# Designing a minibinder for a bacterial 4Fe-4S ferredoxin-type domain-containing protein

Target sequence: MNATKVIAEENCSGCLLCALACSFFNQPDRVFNLSKSQIKVERIGGQNRFKISFKEDCIECGTCADYCHYGVLSYQALD

Starting binder sequence: SEIEILIKEIEEQYEKIKKIDDPEEAVEAAKKLLRKYIPYIKKYLKNEDSNEIVGLLILMLANLVVEKGGKEEAQKLQDIYYEILQ

Folding the sequences together gives this model.
């Protein structure tokens, strides 16, 4: 069983590729809707820093990690 | 068909952009390609028969901008996403 982990949050650029991909591939009608993404990327206090969290309906598919260019997310086996 | 021609054109331009050594030039070309096709992108994103293919093309081009442009250009992609999603 695999899970997506946040391993280098400080490297996040805020590009939102992870959220776009999540919303697109996890919707039956294949639409980009950031509110339906299960990964959430929030800007911290007006800085170019970001907090990453996952909503409870995340299915641990790893798609968001596939689209991260900055090593922020990793799709890893749980054991 | 119209969408097959569009896809082939975008894929051909994508391959050319990948060969551009100057990151700034590559990013500008990718963004220009996205903006050129925005009316068609919006049309096909709303069409269930074509939505997945168009979505993948958007992700492919955005991915290239992030890869070549670094964090500063990656942040600016949000404006393009909102233009497309309206």
């Amino acid at each position: 069983m695999n899970a997506t982990k946040v391993i280098a949050e400080e490297n996040c650029s805020g590009c939102l590729l992870c959220a776009l991909a999540c919303s697109f591939f996890n919707q039956p009608d294949r639409v980009f809707n950031l509110s339906k993404s299960q990964i959430k990327v929030e800007r911290i206090g007006g800085q170019n820093r970001f907090k990453i969290s996952f909503k409870e309906d995340c299915i641990e598919c790893g798609t968001c990690a596939d689209y991260c260019h900055y090593g922020v997310l990793s799709y890893q086996a749980l054991d | 068909s119209e969408i097959e021609i569009l896809i082939k054109e975008i894929e051909e331009q994508y391959e050319k952009i990948k060969k551009i050594d100057d990151p700034e030039e590559a990013v500008e070309a990718a963004k220009k390609l996205l903006r050129k096709y925005i009316p068609y992108i919006k049309k096909y994103l709303k069409n269930e028969d074509s939505n997945e293919i168009v979505g993948l093309l958007i992700l492919m081009l955005a991915n290239l901008v992030v890869e070549k442009g670094g964090k500063e250009e990656a942040q600016k992609l949000q404006d393009i996403y909102y233009e497309i999603l309206q």

Every structure and every effect on binding described here comes from computation, and none has been measured in an experiment.

## Helix 3 and the loop before it

Q: Binder V66, in helix 3, rests against target C15, L17, H69 and Y70. What does the change V66K do?

A: It is predicted to weaken binding, so V66 stays. The variant cannot be placed reliably on the target. A long, charged lysine probably fits poorly into this largely nonpolar patch.

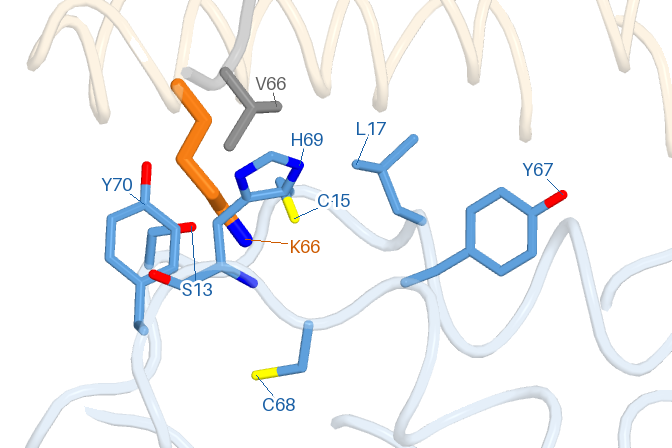
V66K laid onto the earlier design's pose, with the old side chain gray, the new one orange and target residues, including C15, L17, H69 and Y70, blue. These views use one predicted model apiece and draw its polar contacts as dashes; the description keeps to bonds found in a majority of the models.

Q: Binder I58, also in helix 3, lies against target F32. How does I58N fare?

A: It underperforms in silico and is dropped. Its bound position is uncertain, but a polar amide is likely a poorer partner than isoleucine for a phenyl ring.

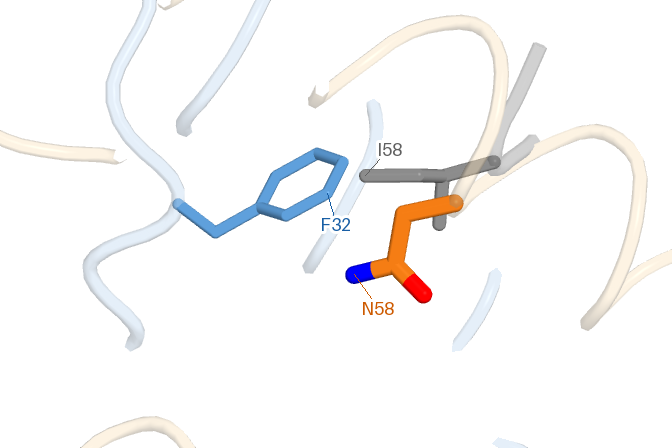
I58N beside target F32.

Q: Binder loop residue N51 hydrogen-bonds to the backbone of target D29 and touches target R30. What follows from N51E?

A: The change is predicted to be neutral and is not kept. E51 still touches target R30 but lacks the hydrogen bond, while binder Y82 gains contact with target L34. The loss may be minor, or offset by the gain.

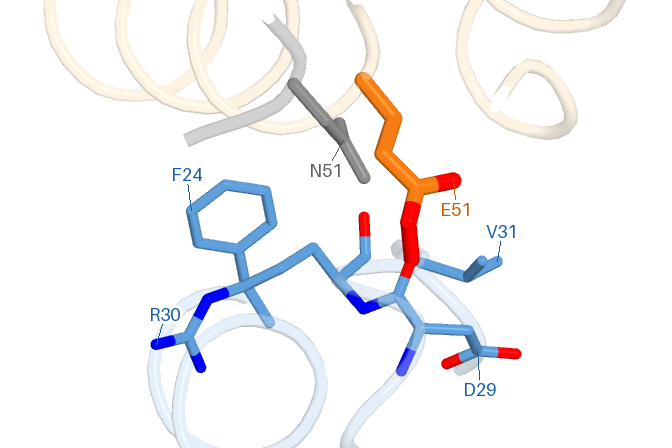
N51E near target F24, D29, R30 and V31.

Q: What if those same contacts with target D29 and R30 are tested with a shorter acid, N51D?

A: This is predicted to be tolerated, though no dependable bound arrangement emerges to explain why. The starting binder remains the best design so far.

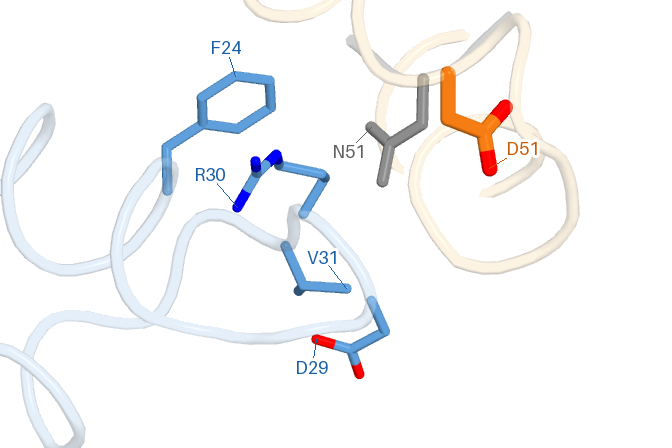
N51D near target F24, D29, R30 and V31.

Q: Binder N51 meets target D29 and R30, binder I58 meets target F32, and binder N63 touches and hydrogen-bonds to target H69. What does N51H/I58K/N63H do?

A: The modelled interaction gets weaker, and all three changes are discarded. The new contacts are uncertain. Lysine beside target F32 is a plausible culprit, given the I58N result, but this step cannot separate the effects.

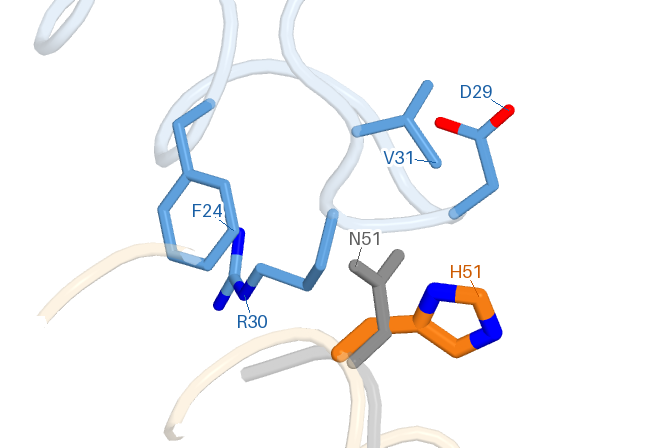
N51H near target F24, D29, R30 and V31.

## Helices 3 and 4 and the loop near target D29

Q: In helix 4, binder Q78 hydrogen-bonds to the backbone of target G14 and leans on target L16. What happens with Q78N?

A: It is predicted to strengthen binding and is carried forward. N78 keeps both contacts. Binder E52 gains a salt bridge to target R30, binder L59 reaches target F24, and the backbone of binder G70 hydrogen-bonds to target Y70, while binder A74 leaves target C15. The shorter amide may let the helices settle more snugly.

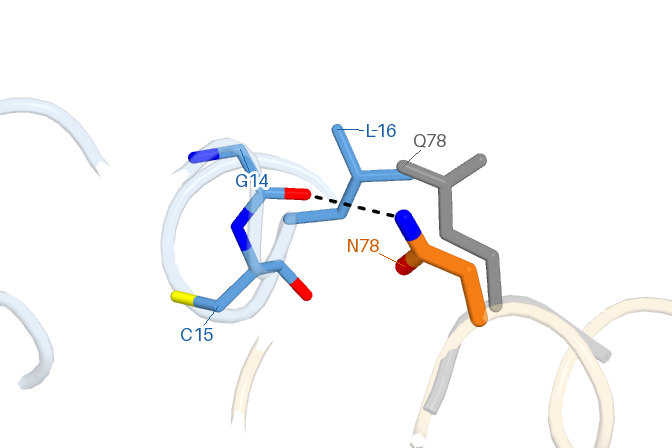
Q78N beside target G14, C15 and L16.

Q: Binder E67, in helix 3, sits against target H69. What does reversing its charge with E67K do?

A: The variant outperforms the best design so far in silico and replaces it. K67 only grazes target H69, but binder N63 now presses against that histidine, and binder Q75 hydrogen-bonds to target R43. The benefit may therefore be indirect.

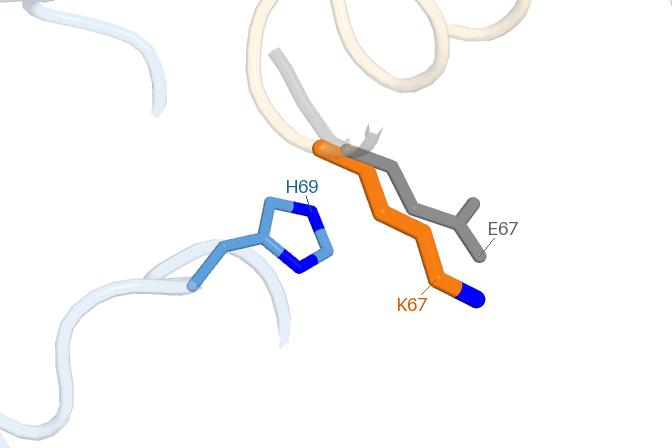
E67K beside target H69.

Q: Binder loop residue D49 has no lasting contact with the target. Does D49P matter?

A: It is predicted to be strongly deleterious and is set aside. P49 makes no lasting contact either, yet binder L45, N51 and L59 lose their links to target F32, D29 and Y67, respectively. Proline restricts the backbone and, in this sequence context, may shift its neighbours.

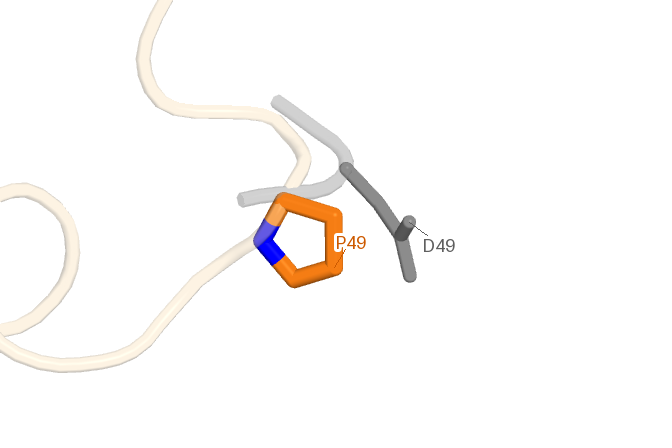
D49P, with no target residue close enough to draw.

Q: Binder L56, in helix 3, nestles against target F24 and F25. How does L56F fare?

A: The modelled interaction gets much weaker, so L56 stays. F56 merely brushes target F24. Some contacts form elsewhere, but binder L59 loses target F24, binder A74 loses target Y70, and binder N78 loses its bond to target G14. The rigid ring probably cannot fit where leucine does.

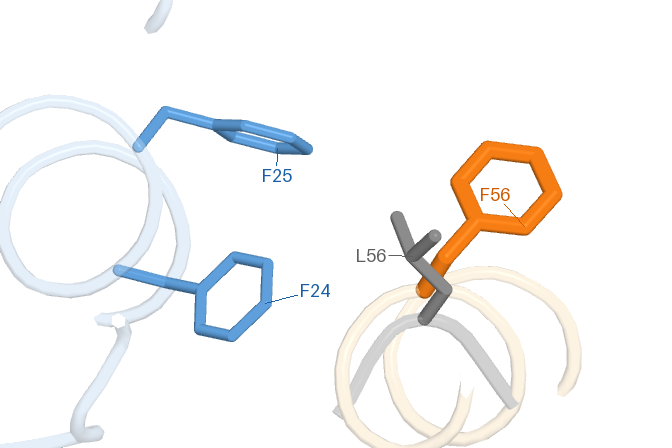
L56F beside target F24 and F25.

Q: Binder D49 has no steady partner, binder N63 touches and hydrogen-bonds to target H69, and binder Y81, in helix 4, touches target L20. What comes of D49P/N63D/Y81M?

A: Together they are predicted to be advantageous, and all are kept. P49 skims target D29, D63 retains the bond to target H69, and M81 lies on target L16. Binder I41, E52 and L59 gain contact with target F32, F24 and L20, respectively, although some links go, including binder N51's bond to target D29.

Better nonpolar packing may explain the gain, but no single change can be credited. D49P alone is predicted to be very damaging, so its effect is either outweighed or altered here.

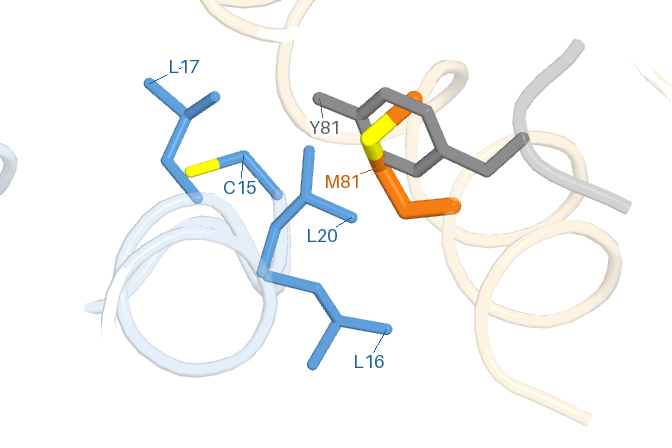
Y81M among target C15, L16, L17 and L20.

## Helix 4 beside target Y70

Q: Binder A74 touches target Y70. What does A74H do?

A: It underperforms by a wide margin in silico and is dropped. H74 hydrogen-bonds to target S13 and contacts target S13, C15 and Y70. However, binder I41, L59 and G70 lose their links to target F32, F24 and Y70, respectively. The larger side chain may prop the surfaces apart.

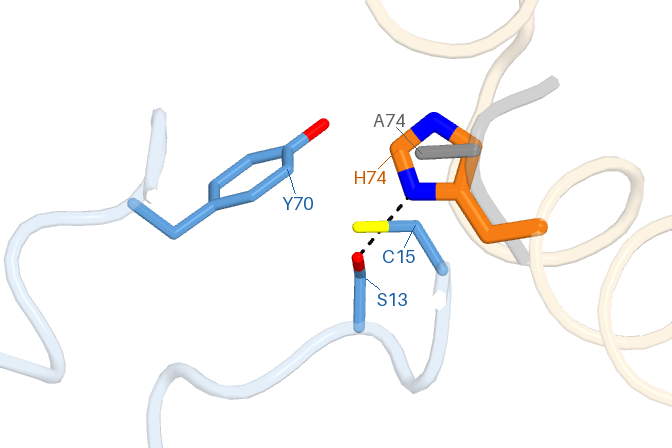
A74H beside target S13, C15 and Y70.

Q: What does A74G do, removing the methyl group that touches target Y70?

A: It is predicted to be beneficial and joins the best design so far. G74 makes only glancing contacts, and binder K71 lets go of target Y70. Meanwhile, binder D63 gains target L17, and binder M81 gains target L17 and L20. Taken with A74H, this suggests that less bulk here allows closer packing nearby.

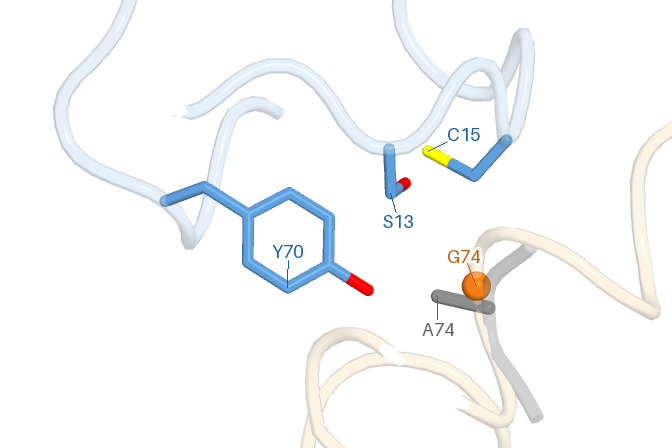
A74G beside target S13, C15 and Y70.

## Helix 1 and the contacts around target L17, L20 and F32

Q: Binder I10, in helix 1, makes no persistent contact with the target. What is the effect of I10L?

A: The swap is predicted to be neutral, and I10 stays. Leucine finds no steady partner either, so this conservative change probably goes unfelt at the interface.

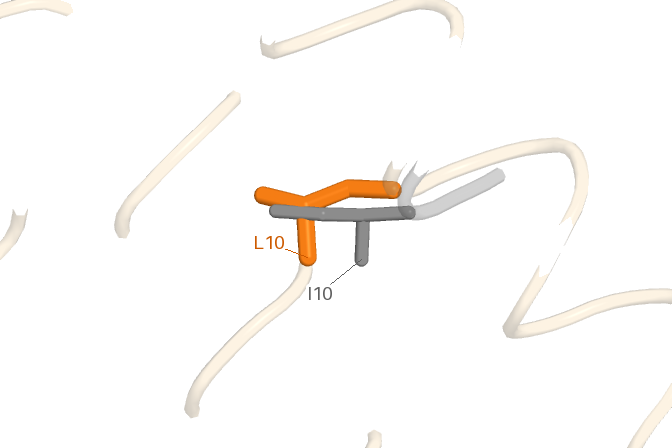
I10L, with no target residue close enough to draw.

Q: Binder G55, in helix 3, lightly touches target F24 and F32. How does G55M fare?

A: It is predicted to weaken binding greatly and is rejected. M55 contacts target F24, V31 and F32, and binder L59 gains target Y67. But binder I41 and L45 lose hold of target F32, including a backbone hydrogen bond from L45. Methionine seems to crowd helix 2 away.

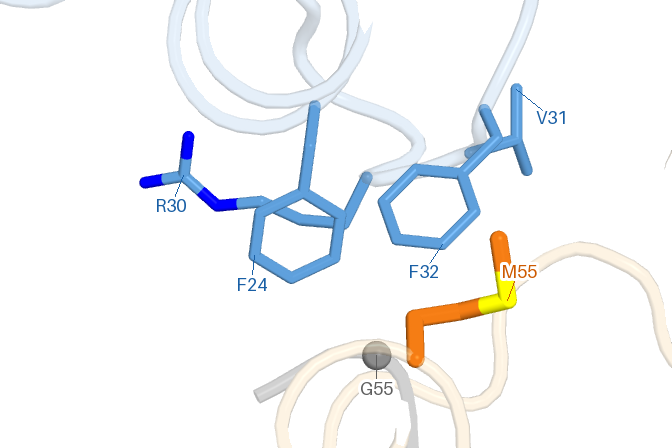
G55M among target F24, R30, V31 and F32.

Q: Binder D63, in helix 3, touches target L17 and hydrogen-bonds to target H69. What does reverting it with D63N do?

A: The modelled interaction is about as strong as before, and D63 stays. Asparagine makes the same contacts, suggesting that shape and hydrogen bonding matter more here than charge.

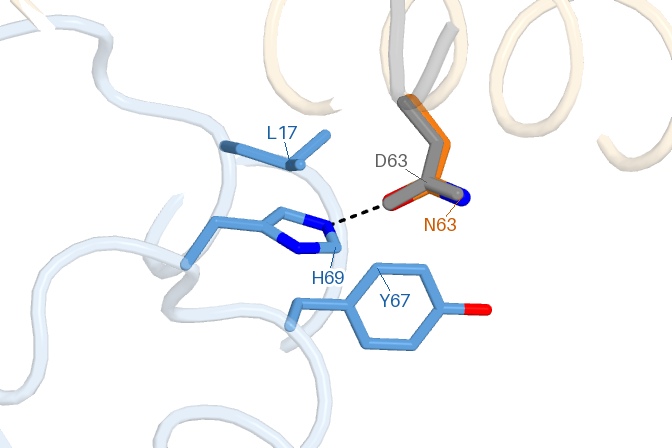
D63N near target L17, Y67 and H69.

Q: Binder L85, in helix 4, sits among target L16, A19, L20, F32, N33 and L34, and its backbone hydrogen-bonds to that of L34. What happens with L85Y?

A: This step is predicted to be highly damaging, so L85 remains. No trustworthy bound position is found. The pocket is probably too tight for tyrosine's ring and hydroxyl.

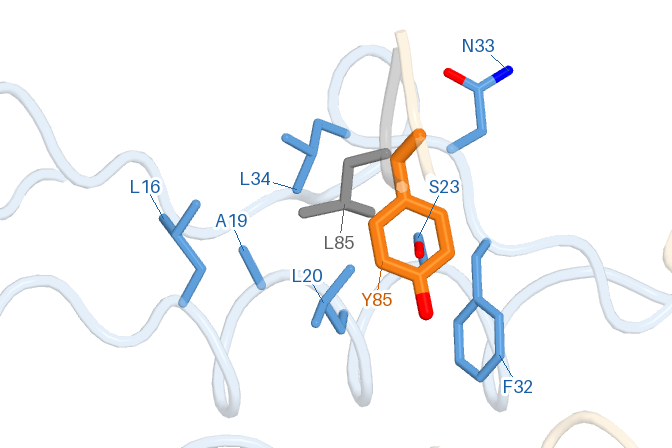
L85Y among target L16, A19, L20, S23, F32, N33 and L34.

Q: Binder L59, in helix 3, contacts target L20, A21, F24, F25 and F32. What does L59Q do?

A: It severely underperforms in silico and is not kept. The new contacts cannot be assigned with confidence, but burying a polar amide among these nonpolar side chains would likely leave its hydrogen bonds unsatisfied.

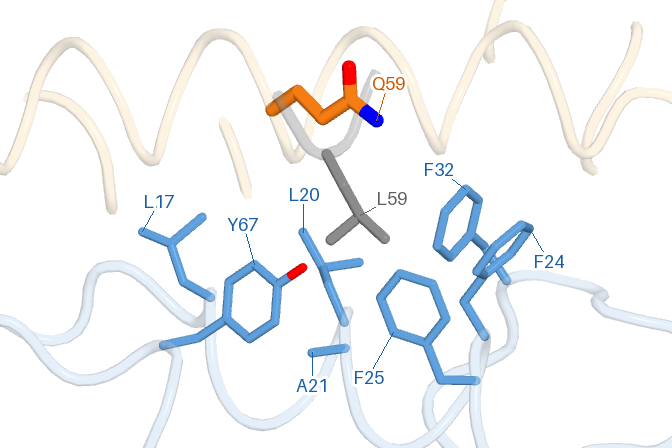
L59Q among target L17, L20, A21, F24, F25, F32 and Y67.

## The whole interface

The overall best design carries D49P/N63D/E67K/A74G/Q78N/Y81M. It far outperforms the starting binder in silico, and its interface is predicted with confidence.

Final binder sequence: SEIEILIKEIEEQYEKIKKIDDPEEAVEAAKKLLRKYIPYIKKYLKNEPSNEIVGLLILMLADLVVKKGGKEEGQKLNDIMYEILQ

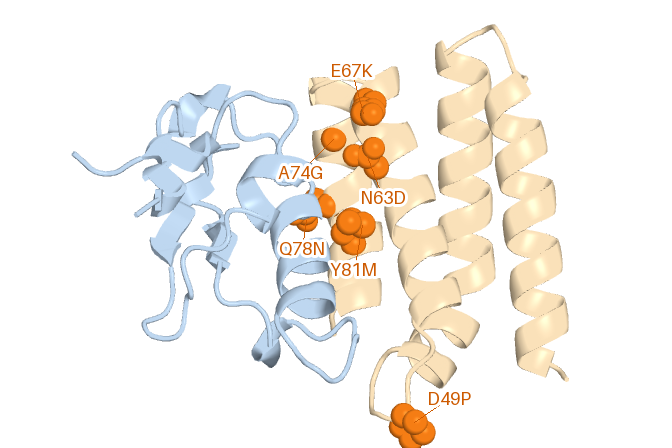
The final complex, with the target pale blue, the binder pale orange and side chains that differ from the start shown as orange spheres.

The predictions favor a nonpolar core of aliphatic side chains. Binder L56, I58 and L59 cover the target patch formed by L20, F24, F25 and F32, with binder I41, L45 and I84 also surrounding target F32. Binder L85 fills the neighbouring pocket, and binder V66 covers target C15, L17, H69 and Y70. Binder M81 lies across target L16, L17 and L20, though its own contribution is never isolated.

Around that core, the predictions favor asparagine at binder position 78, bonding to the backbone of target G14, and lysine over glutamate at binder position 67. Either aspartate or asparagine serves at binder position 63, facing target H69. Glycine is preferred at binder positions 55 and 74, where space appears scarce.

On the binder, the predictions argue against polar or charged replacements at 58, 59 and 66, aromatic rings at 56 and 85, bulk at 55 and 74, and proline at 49 as a lone change. They favor side chains that let the whole surface fit over larger ones that gain local contacts at their neighbours' expense.